# An antibody Fv against a DUF551 domain-containing protein

The surface covered on this DUF551 domain-containing protein consisted mostly of loops, with a few strand residues alongside. It mixed aromatic and aliphatic side chains with polar and charged ones.

Target sequence: MNEWISVTERLPEHEYGESTDVLTVDLYGVMRVLYFDGSNWCWLNGEPLVTIRVAPITHWMSLPNIPGDELTKEV

Starting Fv: VH: QVQLVQSGAEVKKPGSSVKVSCKASGGFGGPIIISWVRQAPGQGLEWMGGIMVGLDETNYAQKFQGRVTITADESTSTAYMELSSLRSEDTAVYYCAREEYPRGSDYLTMVVWGQGTLVTVSS VL: AIRMTQSPSSVSASVGDRVTITCRASQGISNELAWYQQKPGRAPKLLISTASTLQSGVPSRFSGGGSGRGFTLTISSLQLEDFATYYCQQTLNDPLTFGQGTKVEIK

Backbone model:
């Protein structure tokens, strides 16, 4: 069961420098798959999210496993 | 239908500033970006910066950081770009463009462009 | 900043020719790529967003393809009104960046 987690409550676990990929939502309700690197939300290409095109990220949740569940191995 | 109408051409001396306006007919609407793109004679397109209207959030290309200021006035549906410390290489056509940020999408595109404003910097 | 490199810089072609323009990003941008057409003295016009989505009112002879780092714009049968300069642009991150342009000229 996935629930929205407020970024002010906690951020995705990033003990090894980067979180797994997570679903995010911004202030205007736009959802994106991003990861957290301890300092910044990041696009999946590794670039920090540095754009006025994204409103503040407010919540996140874990992604579901892809079909064929032994294939999901993200840290 | 939204249209962007820019202020007229300007001739400026080196070291001065220019402020170009960009009025959105029909208003700004929902969450949008007004971006500024310039094009020197015979050259390509160069993004200068933009503003997320409503949040008053701006970002600028590093090349222009410290010389450019982008603002918006929601009451008049007008965006502004001011470029200071002008040099001859700032001679260009300056465009404003409206980017639309569709709900549920993580991209924006410059759908509507102003007609362009020629700024000539000469002594 | 994400660099966008177009090729060729120019192409001479005749009406009816198939023209393909390529655009490469310095890093992966998924499908966050737009194509613009610009005629002399005019503002750019959006042709394609999200790599392959044709803007309303754009003729079906225009198509876009690719993802990740490599993208193409194809004009299947060039018309007189298609002689212009074409720019790609990444729409993922600031600073927004354009390719240097490809001029399509009459042969």
């Amino acid at each position: 069961m996935n629930e929205w987690i407020s970024v002010t409550e906690r951020l995705p676990e990033h003990e090894y420098g980067e979180s797994t990929d997570v679903l995010t939502v911004d202030l205007y309700g736009v959802m994106r798959v991003l990861y957290f690197d301890g300092s910044n939300w990041c696009w999946l290409n590794g670039e920090p999210l540095v754009t006025i095109r994204v409103a503040p990220i407010t919540h996140w949740m874990s992604l579901p496993n892809i079909p064929g569940d032994e294939l999901t191995k993200e840290v | 239908q939204v249209q962007l109408v820019q202020s007229g051409a300007e001739v400026k001396k080196p070291g001065s500033s220019v402020k170009v306006s960009c009025k959105a007919s029909g208003g700004f609407g929902g969450p949008i970006i007004i971006s500024w793109v310039r094009q020197a004679p015979g050259q390509g397109l160069e993004w200068m910066g933009g503003i997320m209207v409503g949040l008053d959030e701006t970002n600028y290309a590093q090349k222009f950081q410290g010389r450019v200021t982008i603002t918006a006035d929601e009451s008049t549906s007008t965006a502004y770009m001011e470029l200071s410390s002008l040099r001859s290489e700032d001679t260009a056509v300056y465009y404003c463009a409206r980017e639309e940020y569709p709900r549920g999408s993580d991209y924006l595109t410059m759908v509507v462009w102003g007609q362009g404003t020629l700024v000539t910097v000469s002594s | 900043a994400i660099r966008m490199t177009q090729s060729p810089s120019s192409v001479s072609a005749s009406v009816g020719d198939r023209v393909t323009i390529t655009c490469r990003a310095s890093q992966g941008i998924s499908n966050e790529l737009a194509w613009y057409q610009q005629k002399p003295g005019r503002a750019p016009k959006l042709l394609i967003s999200t790599a392959s989505t044709l803007q309303s009112g754009v003729p079906s002879r225009f198509s876009g393809g690719g993802s990740g780092r490599g993208f193409t714009l194809t004009i299947s049968s060039l018309q007189l009104e298609d002689f212009a300069t074409y720019y790609c642009q990444q729409t993922l991150n600031d600073p927004l960046t354009f390719g240097q342009g490809t001029k399509v000229e009459i042969k």

Residues are numbered sequentially along each chain, rather than by an antibody convention. All structures and binding outcomes here were computed, not measured. Each trial was built on and compared with the template, the best design up to that point. The first template was the starting Fv, which had no reliably modelled binding pose.

## Trial 1: light-chain N93Q

N93Q, in CDR-L3, was predicted to destabilize the complex. Glutamine carries the same amide on a longer arm, but neither design docked convincingly, so no contact could explain the difference.

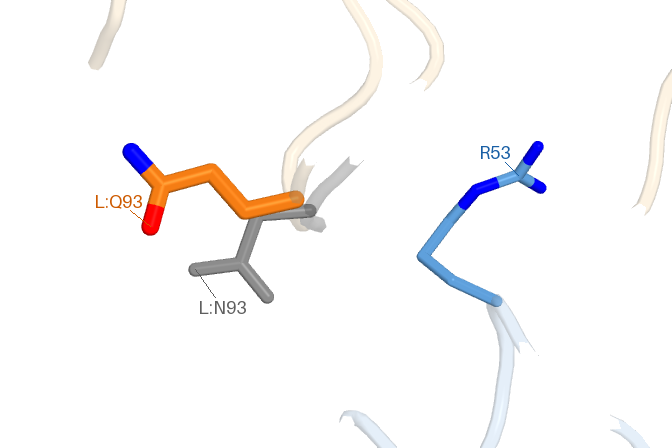
Light-chain N93Q near target R53, with the old binder overlaid on the new pose: old side chain gray, new one orange, target residues blue. Here and below, any dashes link polar atoms that lie close in one sampled model; a bond that most other predictions lack is treated as absent in the text.

## Trial 2: heavy-chain G54M/D106P

G54M/D106P left predicted stability about the same. In the variant, M54 of CDR-H2 lay against target Y28, and the backbone of P106 in CDR-H3 hydrogen-bonded to target R32. These contacts brought no evident advantage, and the pair was dropped.

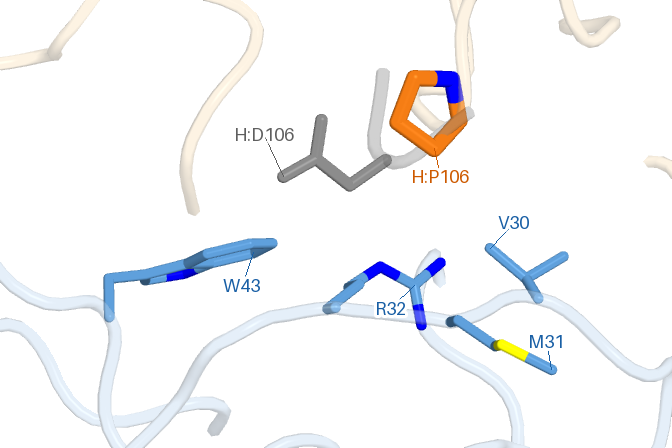
Heavy-chain D106P with target V30, M31, R32 and W43.

## Trial 3: heavy-chain P31L

P31L, in CDR-H1, made no appreciable difference to the modelled stability. The leucine rested on target Y28, a reasonable partner for an aliphatic side chain, but proline stayed in the template.

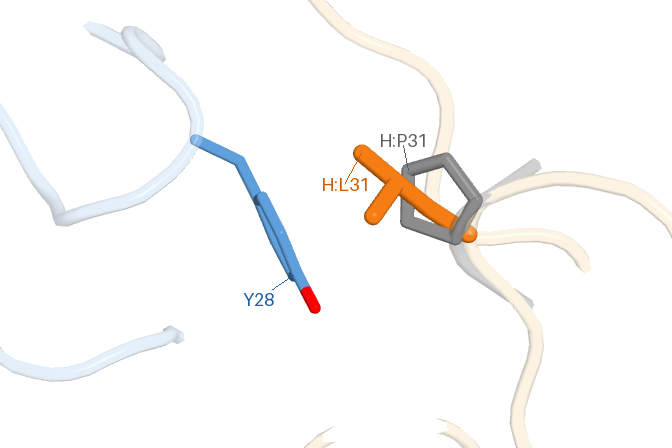
Heavy-chain P31L beside target Y28.

## Trial 4: light-chain L96H

L96H was predicted to stabilize the complex and gave a new template. There was now a credible pose, in which this CDR-L3 histidine hydrogen-bonded to target T51 and lay against target R53. Unlike leucine, histidine offers a flat ring with polar nitrogens, which probably suited these polar neighbours.

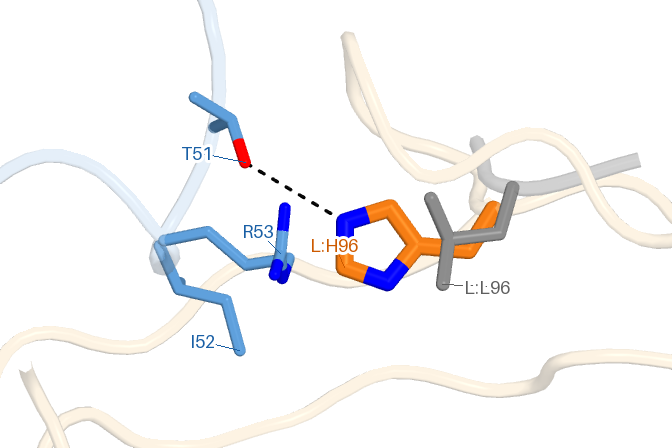
Light-chain L96H with target T51, I52 and R53.

## Trial 5: heavy-chain E57K

With E57K, in CDR-H2, predicted stability was essentially unchanged. Glutamate had only grazed target I52 and P56. Lysine leaned on I52 and hydrogen-bonded to the target backbone at T51 and V54, while heavy-chain M52 gained contact with V54. The richer contacts did not translate into a gain, and the template stood.

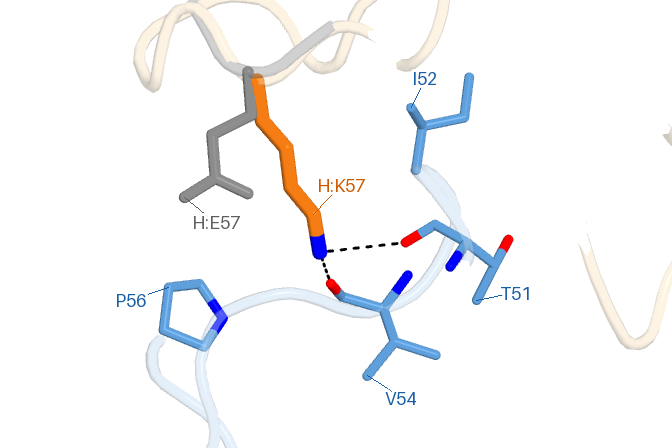
Heavy-chain E57K with target T51, I52, V54 and P56.

## Trial 6: light-chain T91G

T91G was predicted to destabilize the complex severely. This CDR-L3 threonine had nestled against target R53 and hydrogen-bonded to it through its own backbone. Glycine retains that backbone, yet the pose became unreliable, suggesting that the side chain supplied needed packing or restrained the loop.

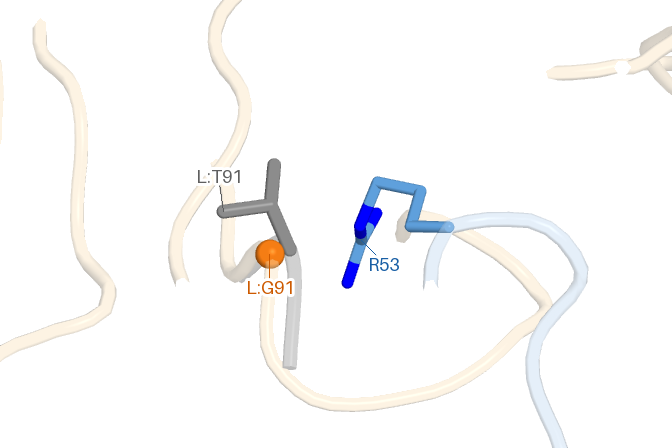
Light-chain T91G beside target R53.

## Trial 7: heavy-chain M52V/L55N

A large destabilization was predicted for M52V/L55N, both in CDR-H2. M52 had contacted target A55, and L55 had covered target L27, Y28 and P56. The variant had no dependable pose. Shortening one side chain and making the other polar plausibly weakened this hydrophobic patch, although their effects could not be separated.

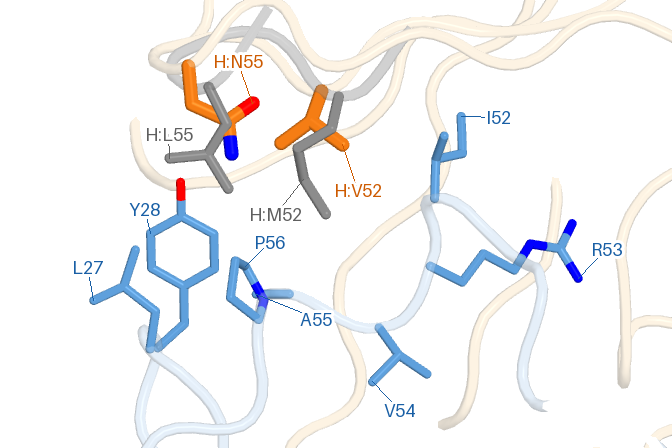
Heavy-chain M52V/L55N with target L27, Y28 and the I52–P56 stretch.

## Trial 8: heavy-chain L55D

L55D alone was predicted to destabilize the complex. Aspartate lost the leucine's contact with target L27 and only brushed Y28 and P56. A short, charged side chain is costly to strip of water and was probably a poor match for these largely nonpolar residues.

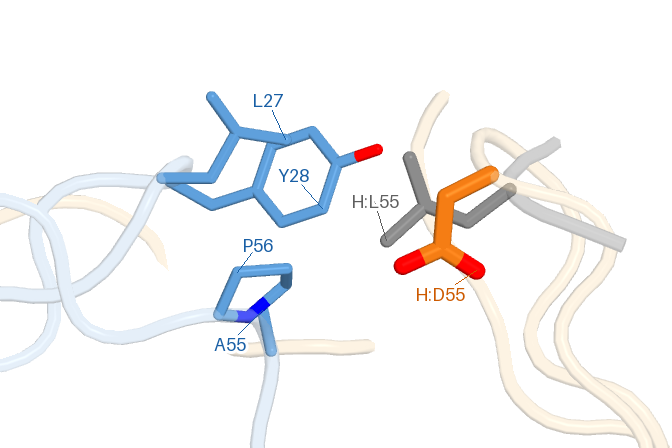
Heavy-chain L55D with target L27, Y28, A55 and P56.

## Trial 9: heavy-chain S35A/L55F

The prediction for S35A/L55F was a less stable complex. S35, in CDR-H1, had only skimmed target I52, whereas L55 had sat on the L27, Y28 and P56 patch. The variant's pose was uncertain. Phenylalanine may have been hydrophobic in the wrong shape, but the lost serine hydroxyl could also have mattered.

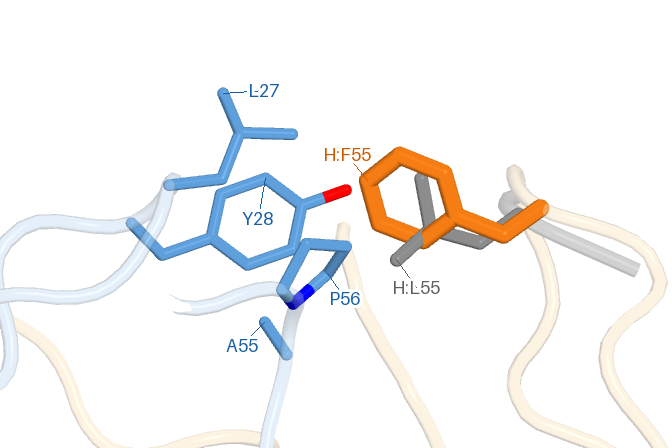
Heavy-chain L55F with target L27, Y28, A55 and P56.

## Trial 10: light-chain D94L

D94L, in CDR-L3, was predicted to be strongly destabilizing. Aspartate had fitted against target V50 and T51, hydrogen-bonding to T51 and the I52 backbone, while its main chain paired with that of V50. Leucine's side chain cannot accept hydrogen bonds, which likely explained why no trustworthy pose remained.

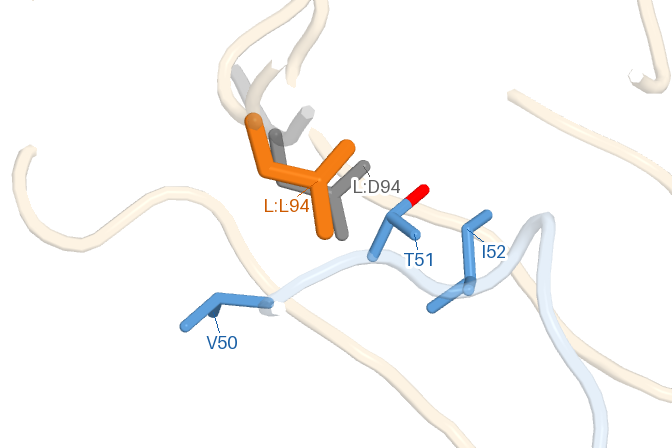
Light-chain D94L, overlaid on the earlier design's pose, with target V50, T51 and I52.

## Trial 11: heavy-chain P102W

P102W destabilized the modelled complex. The CDR-H3 proline had sat against target V30, which the much larger tryptophan hardly reached. New contacts from heavy-chain M52 to target Y28 and heavy-chain L108 to target R53 did not compensate. Proline's compact, rigid ring may have fitted better.

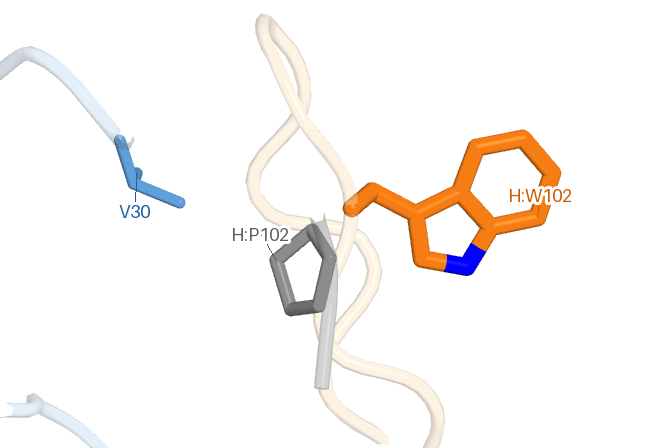
Heavy-chain P102W beside target V30.

## Trial 12: heavy-chain Y101V and light-chain L92S

Together, Y101V/L92S were predicted to destabilize the complex. Y101, in CDR-H3, had spanned target D26, Y28, V30 and R53–A55, hydrogen-bonding to D26, R32 and the A55 backbone. Valine kept only the Y28 contact. In CDR-L3, serine loosened the hold that L92 had on target W43.

Light-chain H96 gained target I52 but lost its bond to T51, and light-chain N93 and D94 each lost a contact with V50. Both smaller side chains gave up interface, so neither could be singled out.

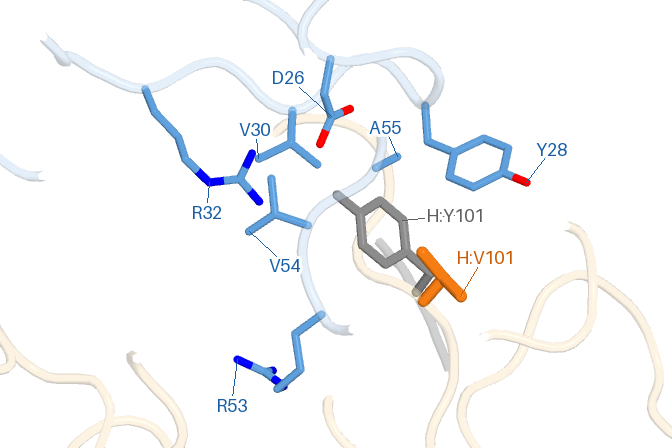
Heavy-chain Y101V with target D26, Y28, V30, R32 and R53–A55.

## Trial 13: heavy-chain G50M/M52F

Predicted stability fell sharply with G50M/M52F, in CDR-H2. G50 had lain at the fringe of target I52, and M52 against target A55. The variant could not be placed with confidence. Crowding was a plausible cause, though either enlargement might have been responsible.

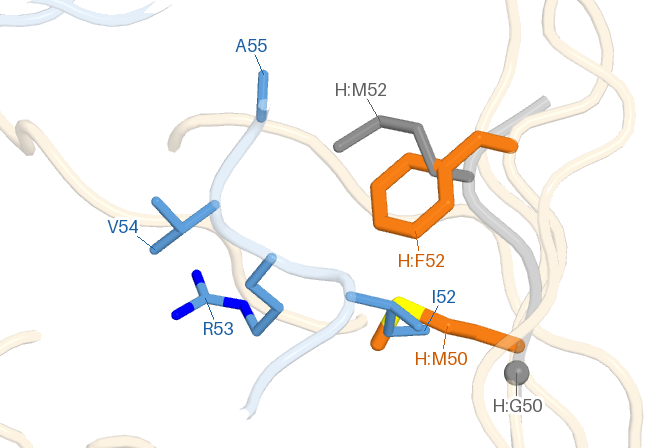
Heavy-chain G50M/M52F, overlaid on the earlier design's pose, with target I52, R53, V54 and A55.

## Trial 14: heavy-chain E57K/S105P

E57K/S105P was predicted to stabilize the complex, and both mutations entered the template. Lysine again replaced a glancing contact with packing on target I52 and hydrogen bonds to the T51 and V54 backbone, and heavy-chain M52 again reached V54.

Neither serine nor proline at CDR-H3 position 105 held a lasting target contact. Because E57K alone had been neutral, proline presumably helped indirectly, perhaps by stiffening the loop. Whether it needed the lysine was untested.

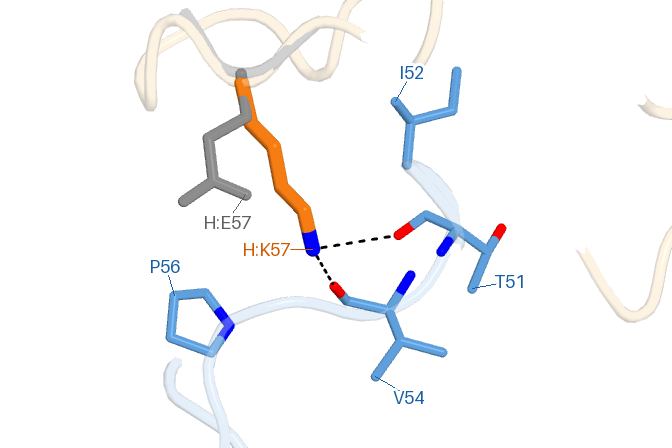
Heavy-chain E57K with target T51, I52, V54 and P56.

## Trial 15: heavy-chain M52L

M52L stabilized the predicted complex and was carried forward. Methionine had lain along target R53, V54 and A55; leucine kept A55 and engaged Y28 instead of the others. Heavy-chain L55 also gained A55, and light-chain H96 gained target I52. Leucine may have offered a snug size, consistent with the losses seen in pairs containing smaller valine or bulkier phenylalanine.

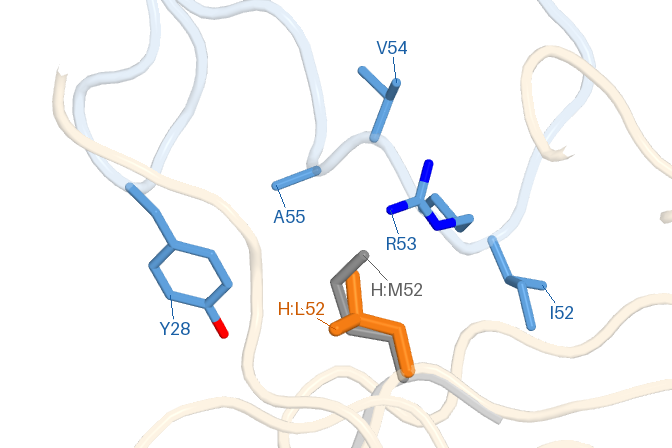
Heavy-chain M52L with target Y28, I52, R53, V54 and A55.

## Trial 16: heavy-chain G54Q and light-chain Q27N

A more stable complex was predicted for G54Q/Q27N, which became the template. G54 had made no persistent contact, and glutamine only just reached target Y28. In CDR-L1, Q27 had rested on target E47, whereas the shorter asparagine hydrogen-bonded to E47 and lay against target N45. That bond offered a plausible explanation, but neither mutation was tried alone.

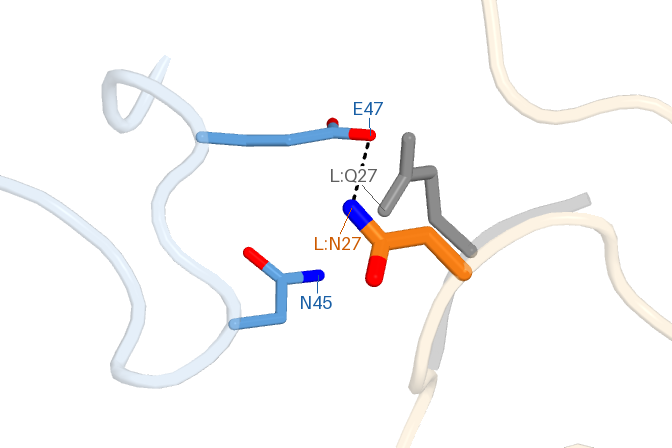
Light-chain Q27N with target N45 and E47.

## Trial 17: light-chain N27T/E32T

N27T/E32T, both in CDR-L1, had little effect on predicted stability and was not kept. T27 gave up the hydrogen bond to target E47 and barely met N45, T32 lost the salt bridge to target R53, and heavy-chain L55 slipped off target P56. The contacts did not explain this tolerance, which cautioned against treating either polar interaction as essential.

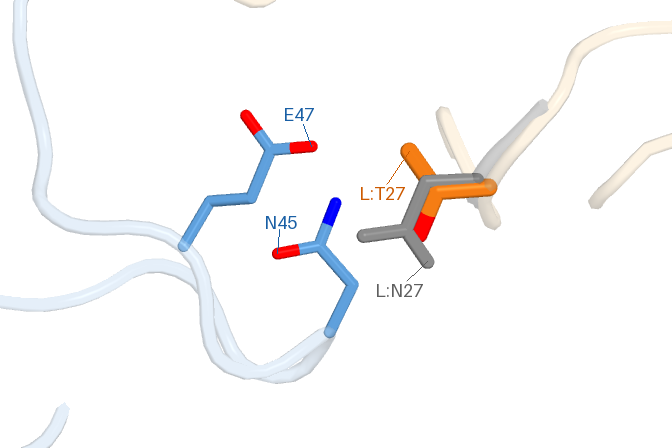
Light-chain N27T with target N45 and E47.

## Trial 18: light-chain N93F

N93F was predicted to destabilize the complex. Asparagine had packed against target W43 and V50 and hydrogen-bonded to W43, E47 and the backbone of P48 and V50. Phenylalanine merely rested on W43 and E47. Light-chain I2 and N27 lost packing contacts, and light-chain D94 lost its main-chain bond to V50. With glutamine also disfavored earlier, the site appeared to need both an amide and a short reach.

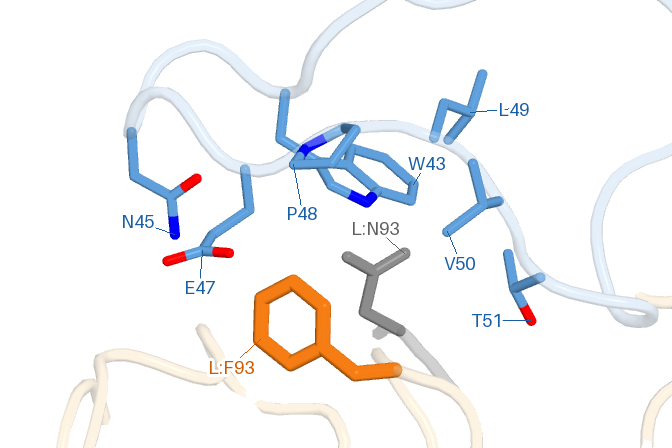
Light-chain N93F with target W43, N45 and the E47–T51 stretch.

## The final design

The best design came from trial 16 and combined heavy-chain M52L/G54Q/E57K/S105P with light-chain Q27N/L96H. It had a confidently modelled interface and was predicted to form a far more stable complex than the starting Fv.

Final Fv: VH: QVQLVQSGAEVKKPGSSVKVSCKASGGFGGPIIISWVRQAPGQGLEWMGGILVQLDKTNYAQKFQGRVTITADESTSTAYMELSSLRSEDTAVYYCAREEYPRGPDYLTMVVWGQGTLVTVSS VL: AIRMTQSPSSVSASVGDRVTITCRASNGISNELAWYQQKPGRAPKLLISTASTLQSGVPSRFSGGGSGRGFTLTISSLQLEDFATYYCQQTLNDPHTFGQGTKVEIK

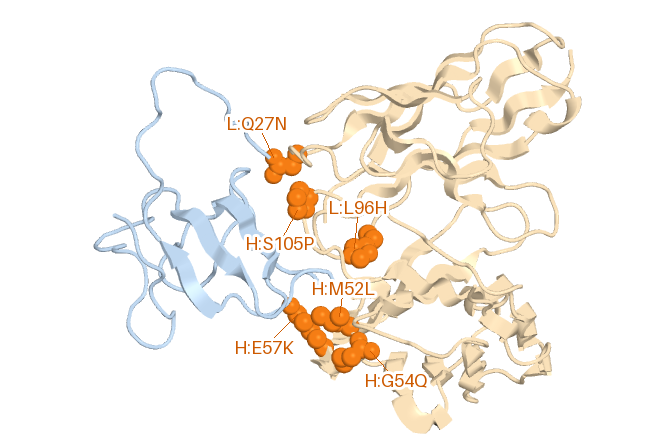
The whole final complex, with the target pale blue, the binder pale orange and side chains that differ from the start as orange spheres.

## What this target wants from a binder

The predictions favored short polar side chains along the target's W43–I52 loop. Light-chain N93 and D94 supplied hydrogen bonds there, several to exposed backbone. Around target R53, they favored threonine at light-chain 91 and histidine at 96. Heavy-chain E99 and light-chain E32 formed salt bridges to that arginine, although the latter seemed dispensable.

Over target L27, Y28, A55 and P56, the models favored leucines at heavy-chain 52 and 55. Beside them, heavy-chain Y101 combined broad aromatic packing with hydrogen bonding, and proline suited position 102. Heavy-chain K57 with P105, and heavy-chain Q54 with light-chain N27, were supported only as pairs.

The predictions argued against hydrophobic replacements at light-chain 93 or 94, glycine at light-chain 91, aspartate at heavy-chain 55 and tryptophan at heavy-chain 102. Less directly, they discouraged added bulk at heavy-chain 50 and 52, and trimming heavy-chain Y101 together with light-chain L92.